The target was a type II toxin-antitoxin system RelE/ParE family toxin.

Target sequence: MALSFDPEAAERWKSLCASDKPYERAVRAAVGTVLRRLDQAPELHRVGAIQFGTTPTTWARTVDAGLGADWIVIWTTETEREIRILRIEPTPSL

Starting binder: NKEVEEVPKEIFEFARKHGVDILDVILVIVKLMKKVKKISSPESYPPKLVKALRKFLKKLKEKYGN

The predicted pose of the binder on its target:
């Protein structure tokens, strides 16, 4: 198992997994594909990701659920094989 | 374009100095990067992105930095 979750990301993921709303089920499926890929092949986490030069280095990618606003998954690496999911959020409104 | 990389660093430095959550900043930057890609060709991405990032920094300074 390569994934751990910060509390905010864990709470969001739990909420998506519990939802019966069609939009959120589509989001769950799309985010779930990203998380499964990160868990199964953590050394490839950089593929399709935007790198940010924060400390520690932070990675993000958009997730298209097919309807509505895109979502964003944000993570950092603990080690070469361990990923910490920091945020799972809809695109912000500003 | 070097400014595309440098402006985010200015934004992150400002955020750290004023206690702005860096993950919220990243969410906004990702949104801006996607918006610019939908509007322009790859060759024009850096100028429009730099402009959008500078506007975001200006908004942060108005909210937190004066």
């Amino acid at each position: 198992m390569a994934l751990s979750f910060d509390p905010e990301a864990a709470e969001r993921w739990k909420s998506l997994c519990a939802s019966d709303k069609p939009y959120e089920r589509a989001v769950r499926a799309a985010v779930g594909t990203v998380l499964r890929r990160l868990d199964q092949a953590p050394e490839l986490h950089r593929v399709g990701a935007i790198q940010f030069g924060t400390t520690p280095t932070t990675w993000a990618r958009t997730v298209d659920a097919g309807l509505g606003a895109d979502w964003i998954v944000i993570w950092t690496t603990e080690t070469e094989r361990e990923i910490r999911i920091l945020r799972i959020e809809p695109t912000p409104s500003l | 374009n070097k400014e595309v990389e440098e402006v985010p660093k200015e934004i992150f430095e400002f955020a750290r100095k004023h206690g702005v959550d860096i993950l919220d900043v990243i969410l906004v930057i990702v949104k801006l990067m996607k918006k610019v890609k939908k509007i322009s060709s790859p060759e024009s991405y850096p100028p429009k992105l730099v402009k959008a990032l500078r506007k975001f920094l200006k908004k942060l300074k108005e909210k937190y930095g004066n």

Every structure and change in binding described here was predicted by computation, not measured.

## Variant 1

p.Val28Thr and p.Lys34Gln both altered the binder's second helix, where Val28 had rested against target Leu94 and Lys34 had formed a salt bridge with target Asp70. The variant scored above the starting design and became the running best, carrying both substitutions forward.

Thr28 only grazed target Pro92 and Leu94, while Gln34 lay against target Thr62 and hydrogen-bonded to Asp70. A neutral amide may suit this polar patch, but neither substitution was tested alone.

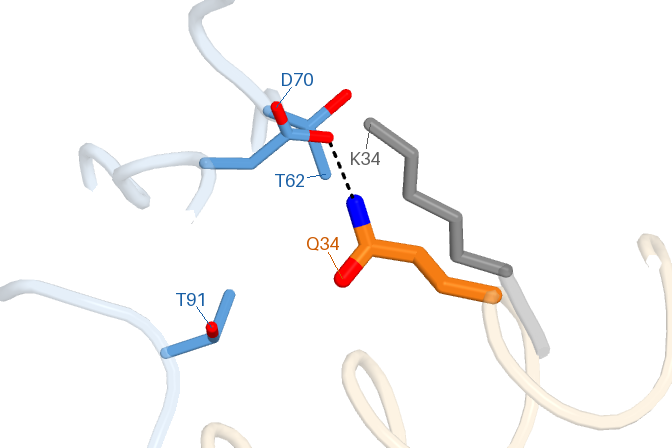
The binder's p.Lys34Gln, with the old side chain in gray, the new one in orange, and target Thr62, Asp70 and Thr91 in blue. Each close-up shows one of several predicted models, with close polar atoms joined by dashes; a bond that most other predictions lack is treated as absent in the text.

## Variant 2

In the same helix, p.Asp24Phe replaced a salt-bridge partner of target Arg87, and p.Met33Leu changed a residue touching target Ile50. Together they scored far below the running best.

Leu33 still reached Ile50, but Phe24 found no lasting contact. The lost charge pair was a likely cause, although the leucine may have contributed.

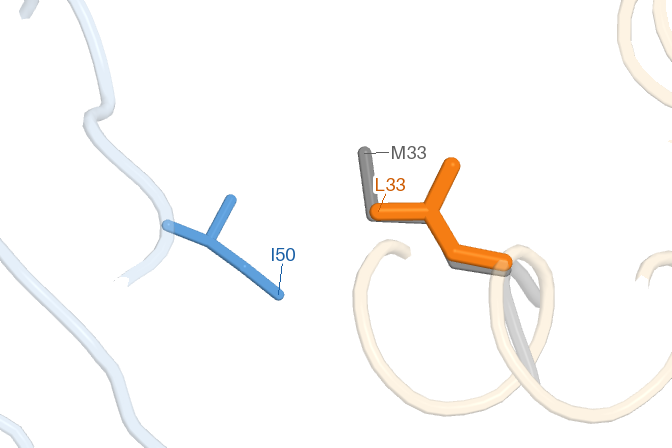
p.Met33Leu beside target Ile50.

## Variant 3

p.Leu27Phe changed a second-helix residue nestled among target Ile72, Ile74, Glu89 and Pro92. This variant scored far below the running best.

The binder could no longer be placed reliably on the target, perhaps because the rigid aromatic ring was too large for the space.

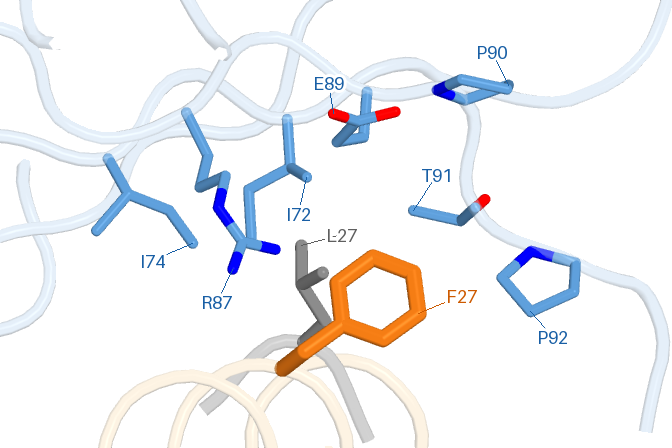
p.Leu27Phe with nearby target residues, including Ile72, Ile74, Glu89 and Pro92.

## Variant 4

Binder Ile29, in the second helix, had leaned on target Phe52. With p.Ile29Gln, the design scored far below the running best.

Gln29 still touched Phe52, so the difference probably lay in chemistry: a polar amide is a poorer cover for a hydrophobic ring than a branched hydrocarbon.

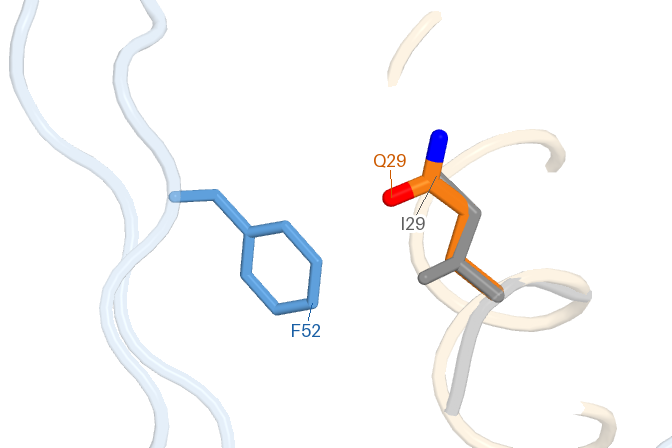
p.Ile29Gln beside target Phe52.

## Variant 5

p.Asp24Ile exchanged only the second-helix aspartate that paired with target Arg87. It scored far below the running best.

Ile24 merely brushed the arginine. This suggested that the salt bridge mattered in itself, and that a hydrophobic side chain could not stand in for it.

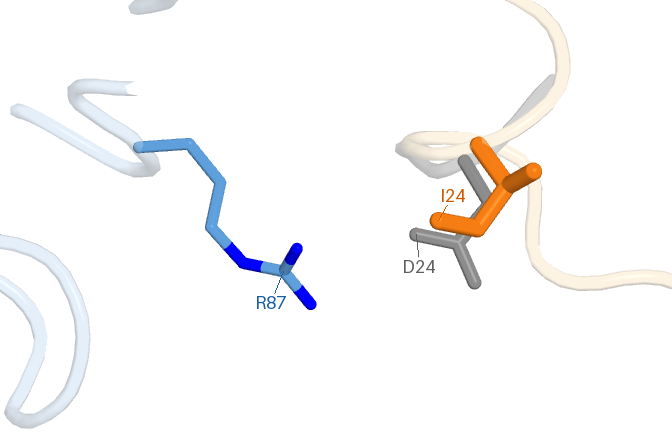
p.Asp24Ile beside target Arg87.

## Variant 6

The second helix's Ile26 had sat against target Phe52, Thr58 and Ile74. The p.Ile26Asn variant scored far below the running best.

No dependable binding arrangement emerged. Burying an amide in this largely hydrophobic patch would probably cost hydrogen bonds to water without replacing them.

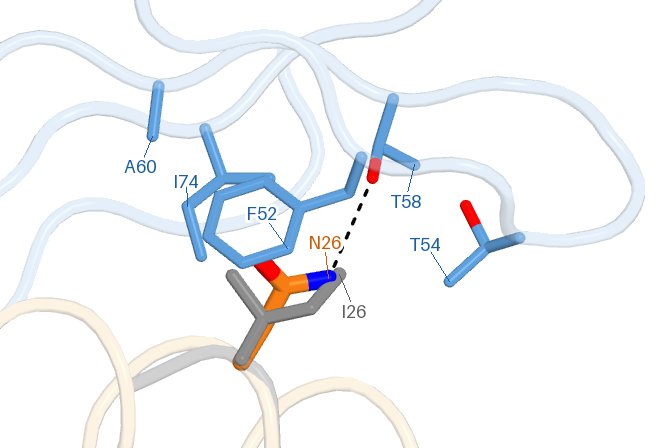
p.Ile26Asn with target Phe52, Thr54, Thr58, Ala60 and Ile74.

## Variant 7

p.Asp24Tyr and p.Leu27Ile came together in the second helix. Asp24 had paired with target Arg87, and Leu27 had touched target Ile72, Ile74, Glu89 and Pro92. The combination scored far below the running best.

Tyr24 made no stable contact, Ile27 retained only Ile74, and binder Asp21 also lost its salt bridge to Arg87. Leaving the arginine without these partners was a plausible cause, though the effect of isoleucine's different branching could not be separated out.

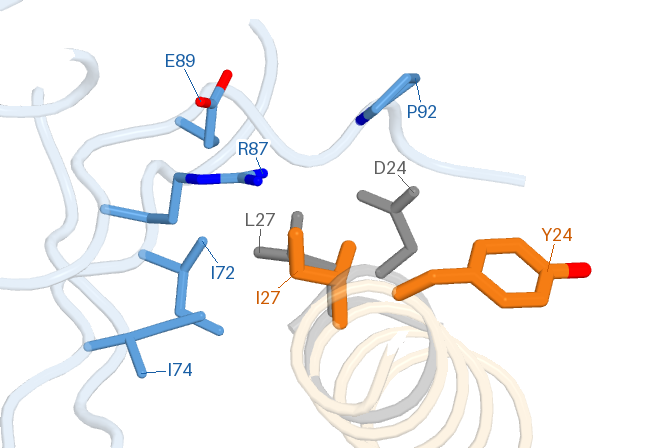
p.Leu27Ile and p.Asp24Tyr with target Ile72, Ile74, Arg87, Glu89 and Pro92.

## Variant 8

p.Asp21Ser replaced a binder loop residue salt-bridged to target Arg87, while p.Lys35Ile replaced a second-helix residue that skimmed target Leu94. This pair scored far below the running best.

The binder's placement became uncertain. Serine cannot supply aspartate's negative charge, which may explain the result, but either substitution could have been responsible.

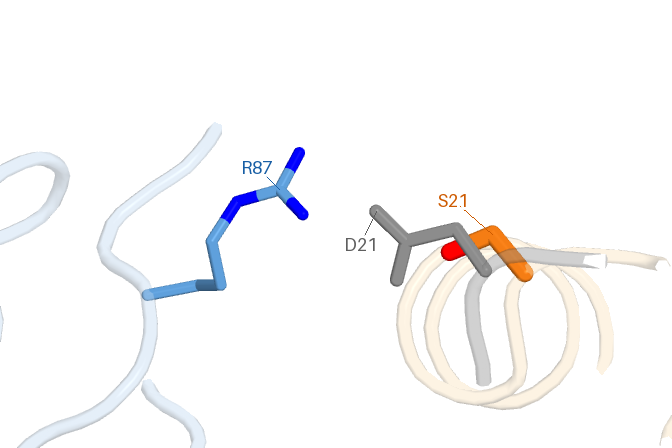
p.Asp21Ser beside target Arg87.

## Variant 9

p.Ile29Asp put an acid at the second-helix position where isoleucine had met target Phe52. The design scored far below the running best.

No trustworthy pose was found. Taken with the earlier glutamine, this suggested that position 29 needed a nonpolar side chain, with a charge especially hard to accommodate against the ring.

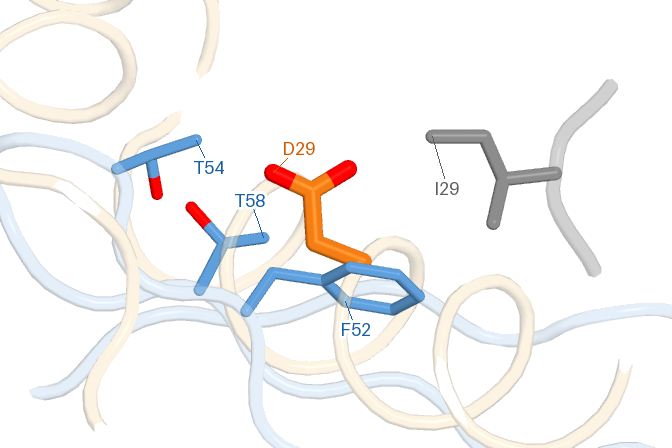
p.Ile29Asp laid onto the earlier design's pose, with target Phe52, Thr54 and Thr58.

## Variant 10

Further along that helix, binder Met33 had covered target Ile50. Carrying p.Met33His, the variant scored far below the running best.

His33 kept the contact, so contacts alone did not explain the drop. A flexible, nonpolar methionine may fit Ile50 better than a rigid, polar ring does.

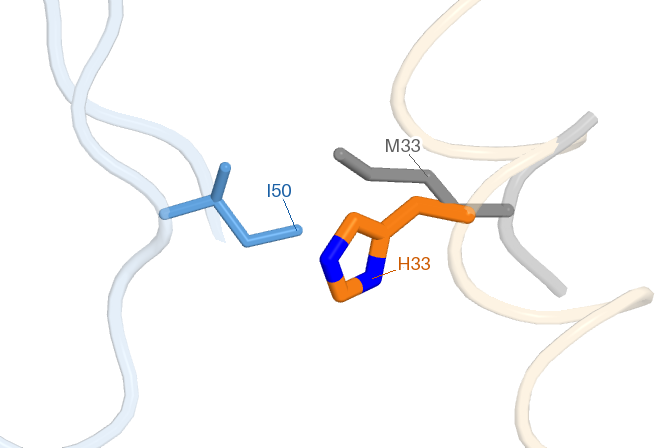
p.Met33His beside target Ile50.

## Variant 11

p.Lys9Asp reversed the charge of a first-helix residue that had no persistent contact with the target. It scored above the running best and was carried forward.

Asp9 made only glancing contact with target Gly53, hardly enough to explain the gain. Reducing the lysine-rich binder's positive charge may have helped at longer range.

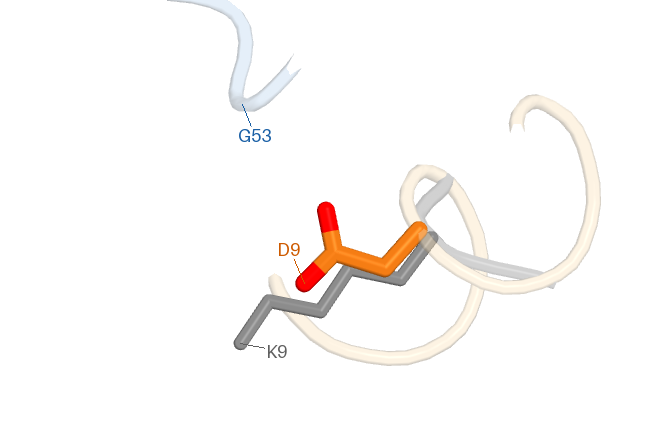
p.Lys9Asp beside target Gly53.

## Variant 12

In the running best, Lys31 of the second helix lay along target Pro92 and Leu94. The p.Lys31Tyr variant scored far below that design.

Tyr31 kept those contacts and added target Thr91. The reason for the loss was unclear, but touching more of the target did not ensure better predicted binding.

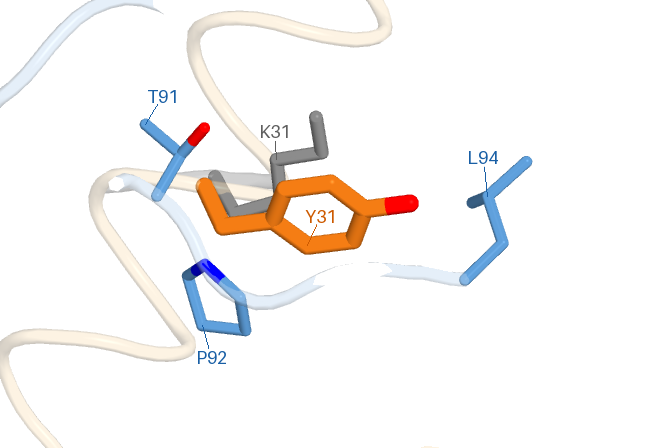
p.Lys31Tyr with target Thr91, Pro92 and Leu94.

## Variant 13

p.Ile22Leu swapped isomers at the start of the second helix, where Ile22 had touched target Thr54. The result scored far below the running best.

Leu22 had no consistent contact with the target. Since both residues are hydrophobic, side-chain shape probably made the difference.

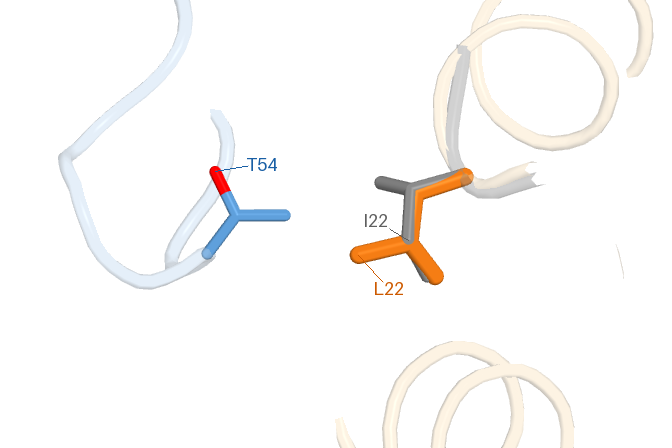
p.Ile22Leu beside target Thr54.

## Variant 14

p.Gln34Asp replaced the second-helix glutamine that touched target Thr62 and hydrogen-bonded to target Asp70. It scored below the running best.

Asp34 placed a negative charge close to Asp70, and repulsion probably outweighed a contact gained between binder Lys31 and target Thr91.

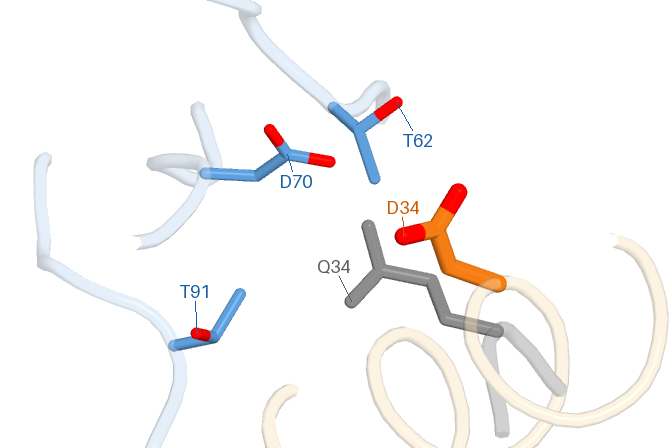
p.Gln34Asp with target Thr62, Asp70 and Thr91.

## Variant 15

Early in the second helix, Leu23 had pressed against target Leu86 and Arg87. With p.Leu23Pro, the binder scored below the running best.

Pro23 preserved these contacts. Elsewhere, binder Lys31 gained target Thr91 and binder Gln34 lost its packing against target Thr62. Proline is often tolerated in a helix's first turn, but its compact ring may have shifted how this helix sat.

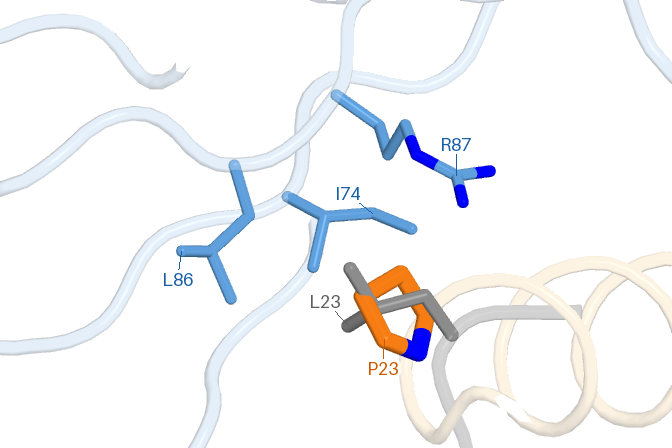
p.Leu23Pro with target Ile74, Leu86 and Arg87.

## Variant 16

p.Phe12Leu altered a first-helix residue lying against target Phe52 and Thr54. The variant scored about level with the running best and was not kept.

Leu12 touched the same residues, while binder Lys31 gained target Thr91 and binder Ile26 lost target Ile74. Hydrophobic bulk apparently sufficed here without an aromatic ring.

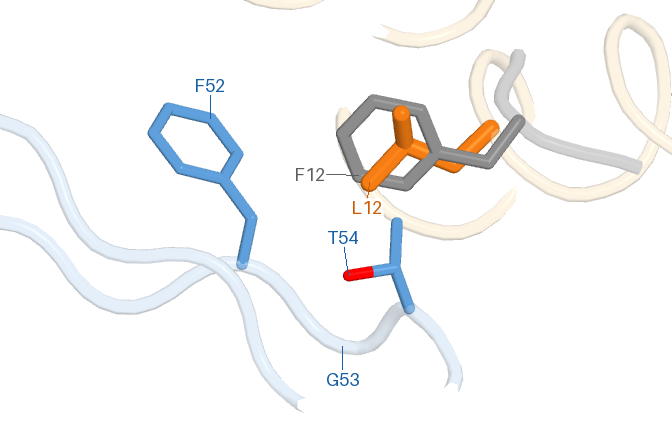
p.Phe12Leu with target Phe52, Gly53 and Thr54.

## Variant 17

p.Leu27Ala shortened the second-helix side chain that had contacted target Ile72, Ile74, Glu89 and Pro92. This variant scored above the running best and replaced it.

Ala27 retained Ile72 and Pro92. Binder Ile26 lost target Ile74, and binder Asp24 came near the like-charged target Glu89, so the contacts offered no obvious explanation. A small residue may have let the helix settle with less crowding, consistent with the phenylalanine result.

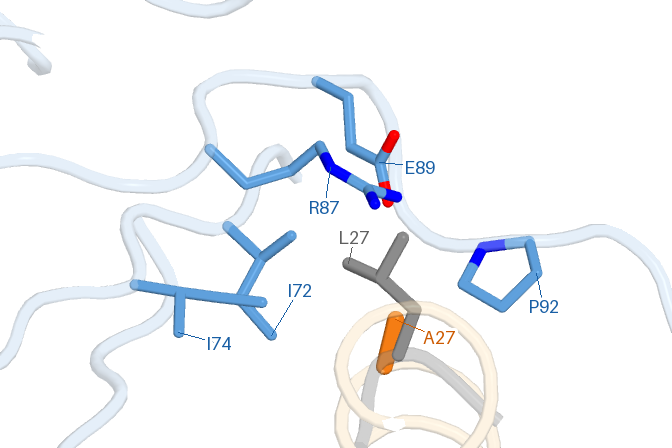
p.Leu27Ala with target Ile72, Ile74, Arg87, Glu89 and Pro92.

## The final design

Variant 17 was the best overall, combining p.Lys9Asp, p.Leu27Ala, p.Val28Thr and p.Lys34Gln. It scored far above the starting design, and its interface was predicted with confidence.

Final binder: NKEVEEVPDEIFEFARKHGVDILDVIATIVKLMQKVKKISSPESYPPKLVKALRKFLKKLKEKYGN

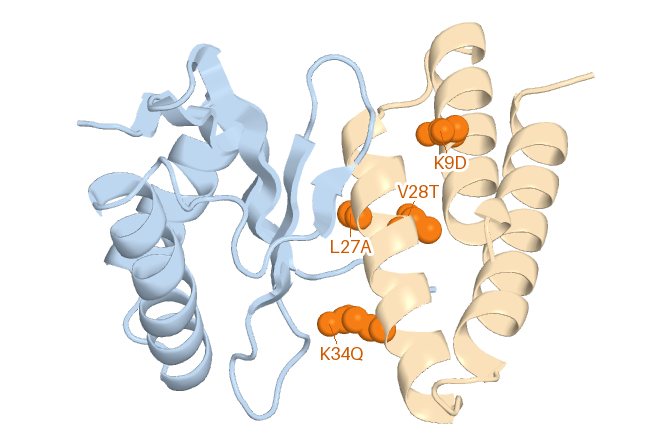
The whole final complex, with the target in pale blue, the binder in pale orange, and side chains that differ from the start as orange spheres.

## What the predictions favored

The predictions favored a helix presenting a hydrophobic face to the target's strands. Binder Leu23, Ile26, Ile29, Val30 and Met33 covered target Ile50, Phe52, Ile72, Ile74 and Leu86, although Val30 was never varied. Position 12 in the first helix accepted phenylalanine or leucine. Fit appeared to matter more than bulk, with alanine preferred at 27 and isoleucine over leucine at 22, even though Ile22 was not among the final contacts.

Around that face, the favored binder kept Asp21 and Asp24 paired with target Arg87, and Lys31 along target Pro92 and Leu94. Aspartate was preferred to lysine at binder position 9. Gln34 offered a hydrogen bond to target Asp70, though its advantage over lysine was seen only alongside Thr28.

The binder changes to avoid, for predicted binding, were polar residues at 26, 29 or 33, removal of the acids facing target Arg87, aromatic rings at 27 or 31, proline at 23, and an acid at 34.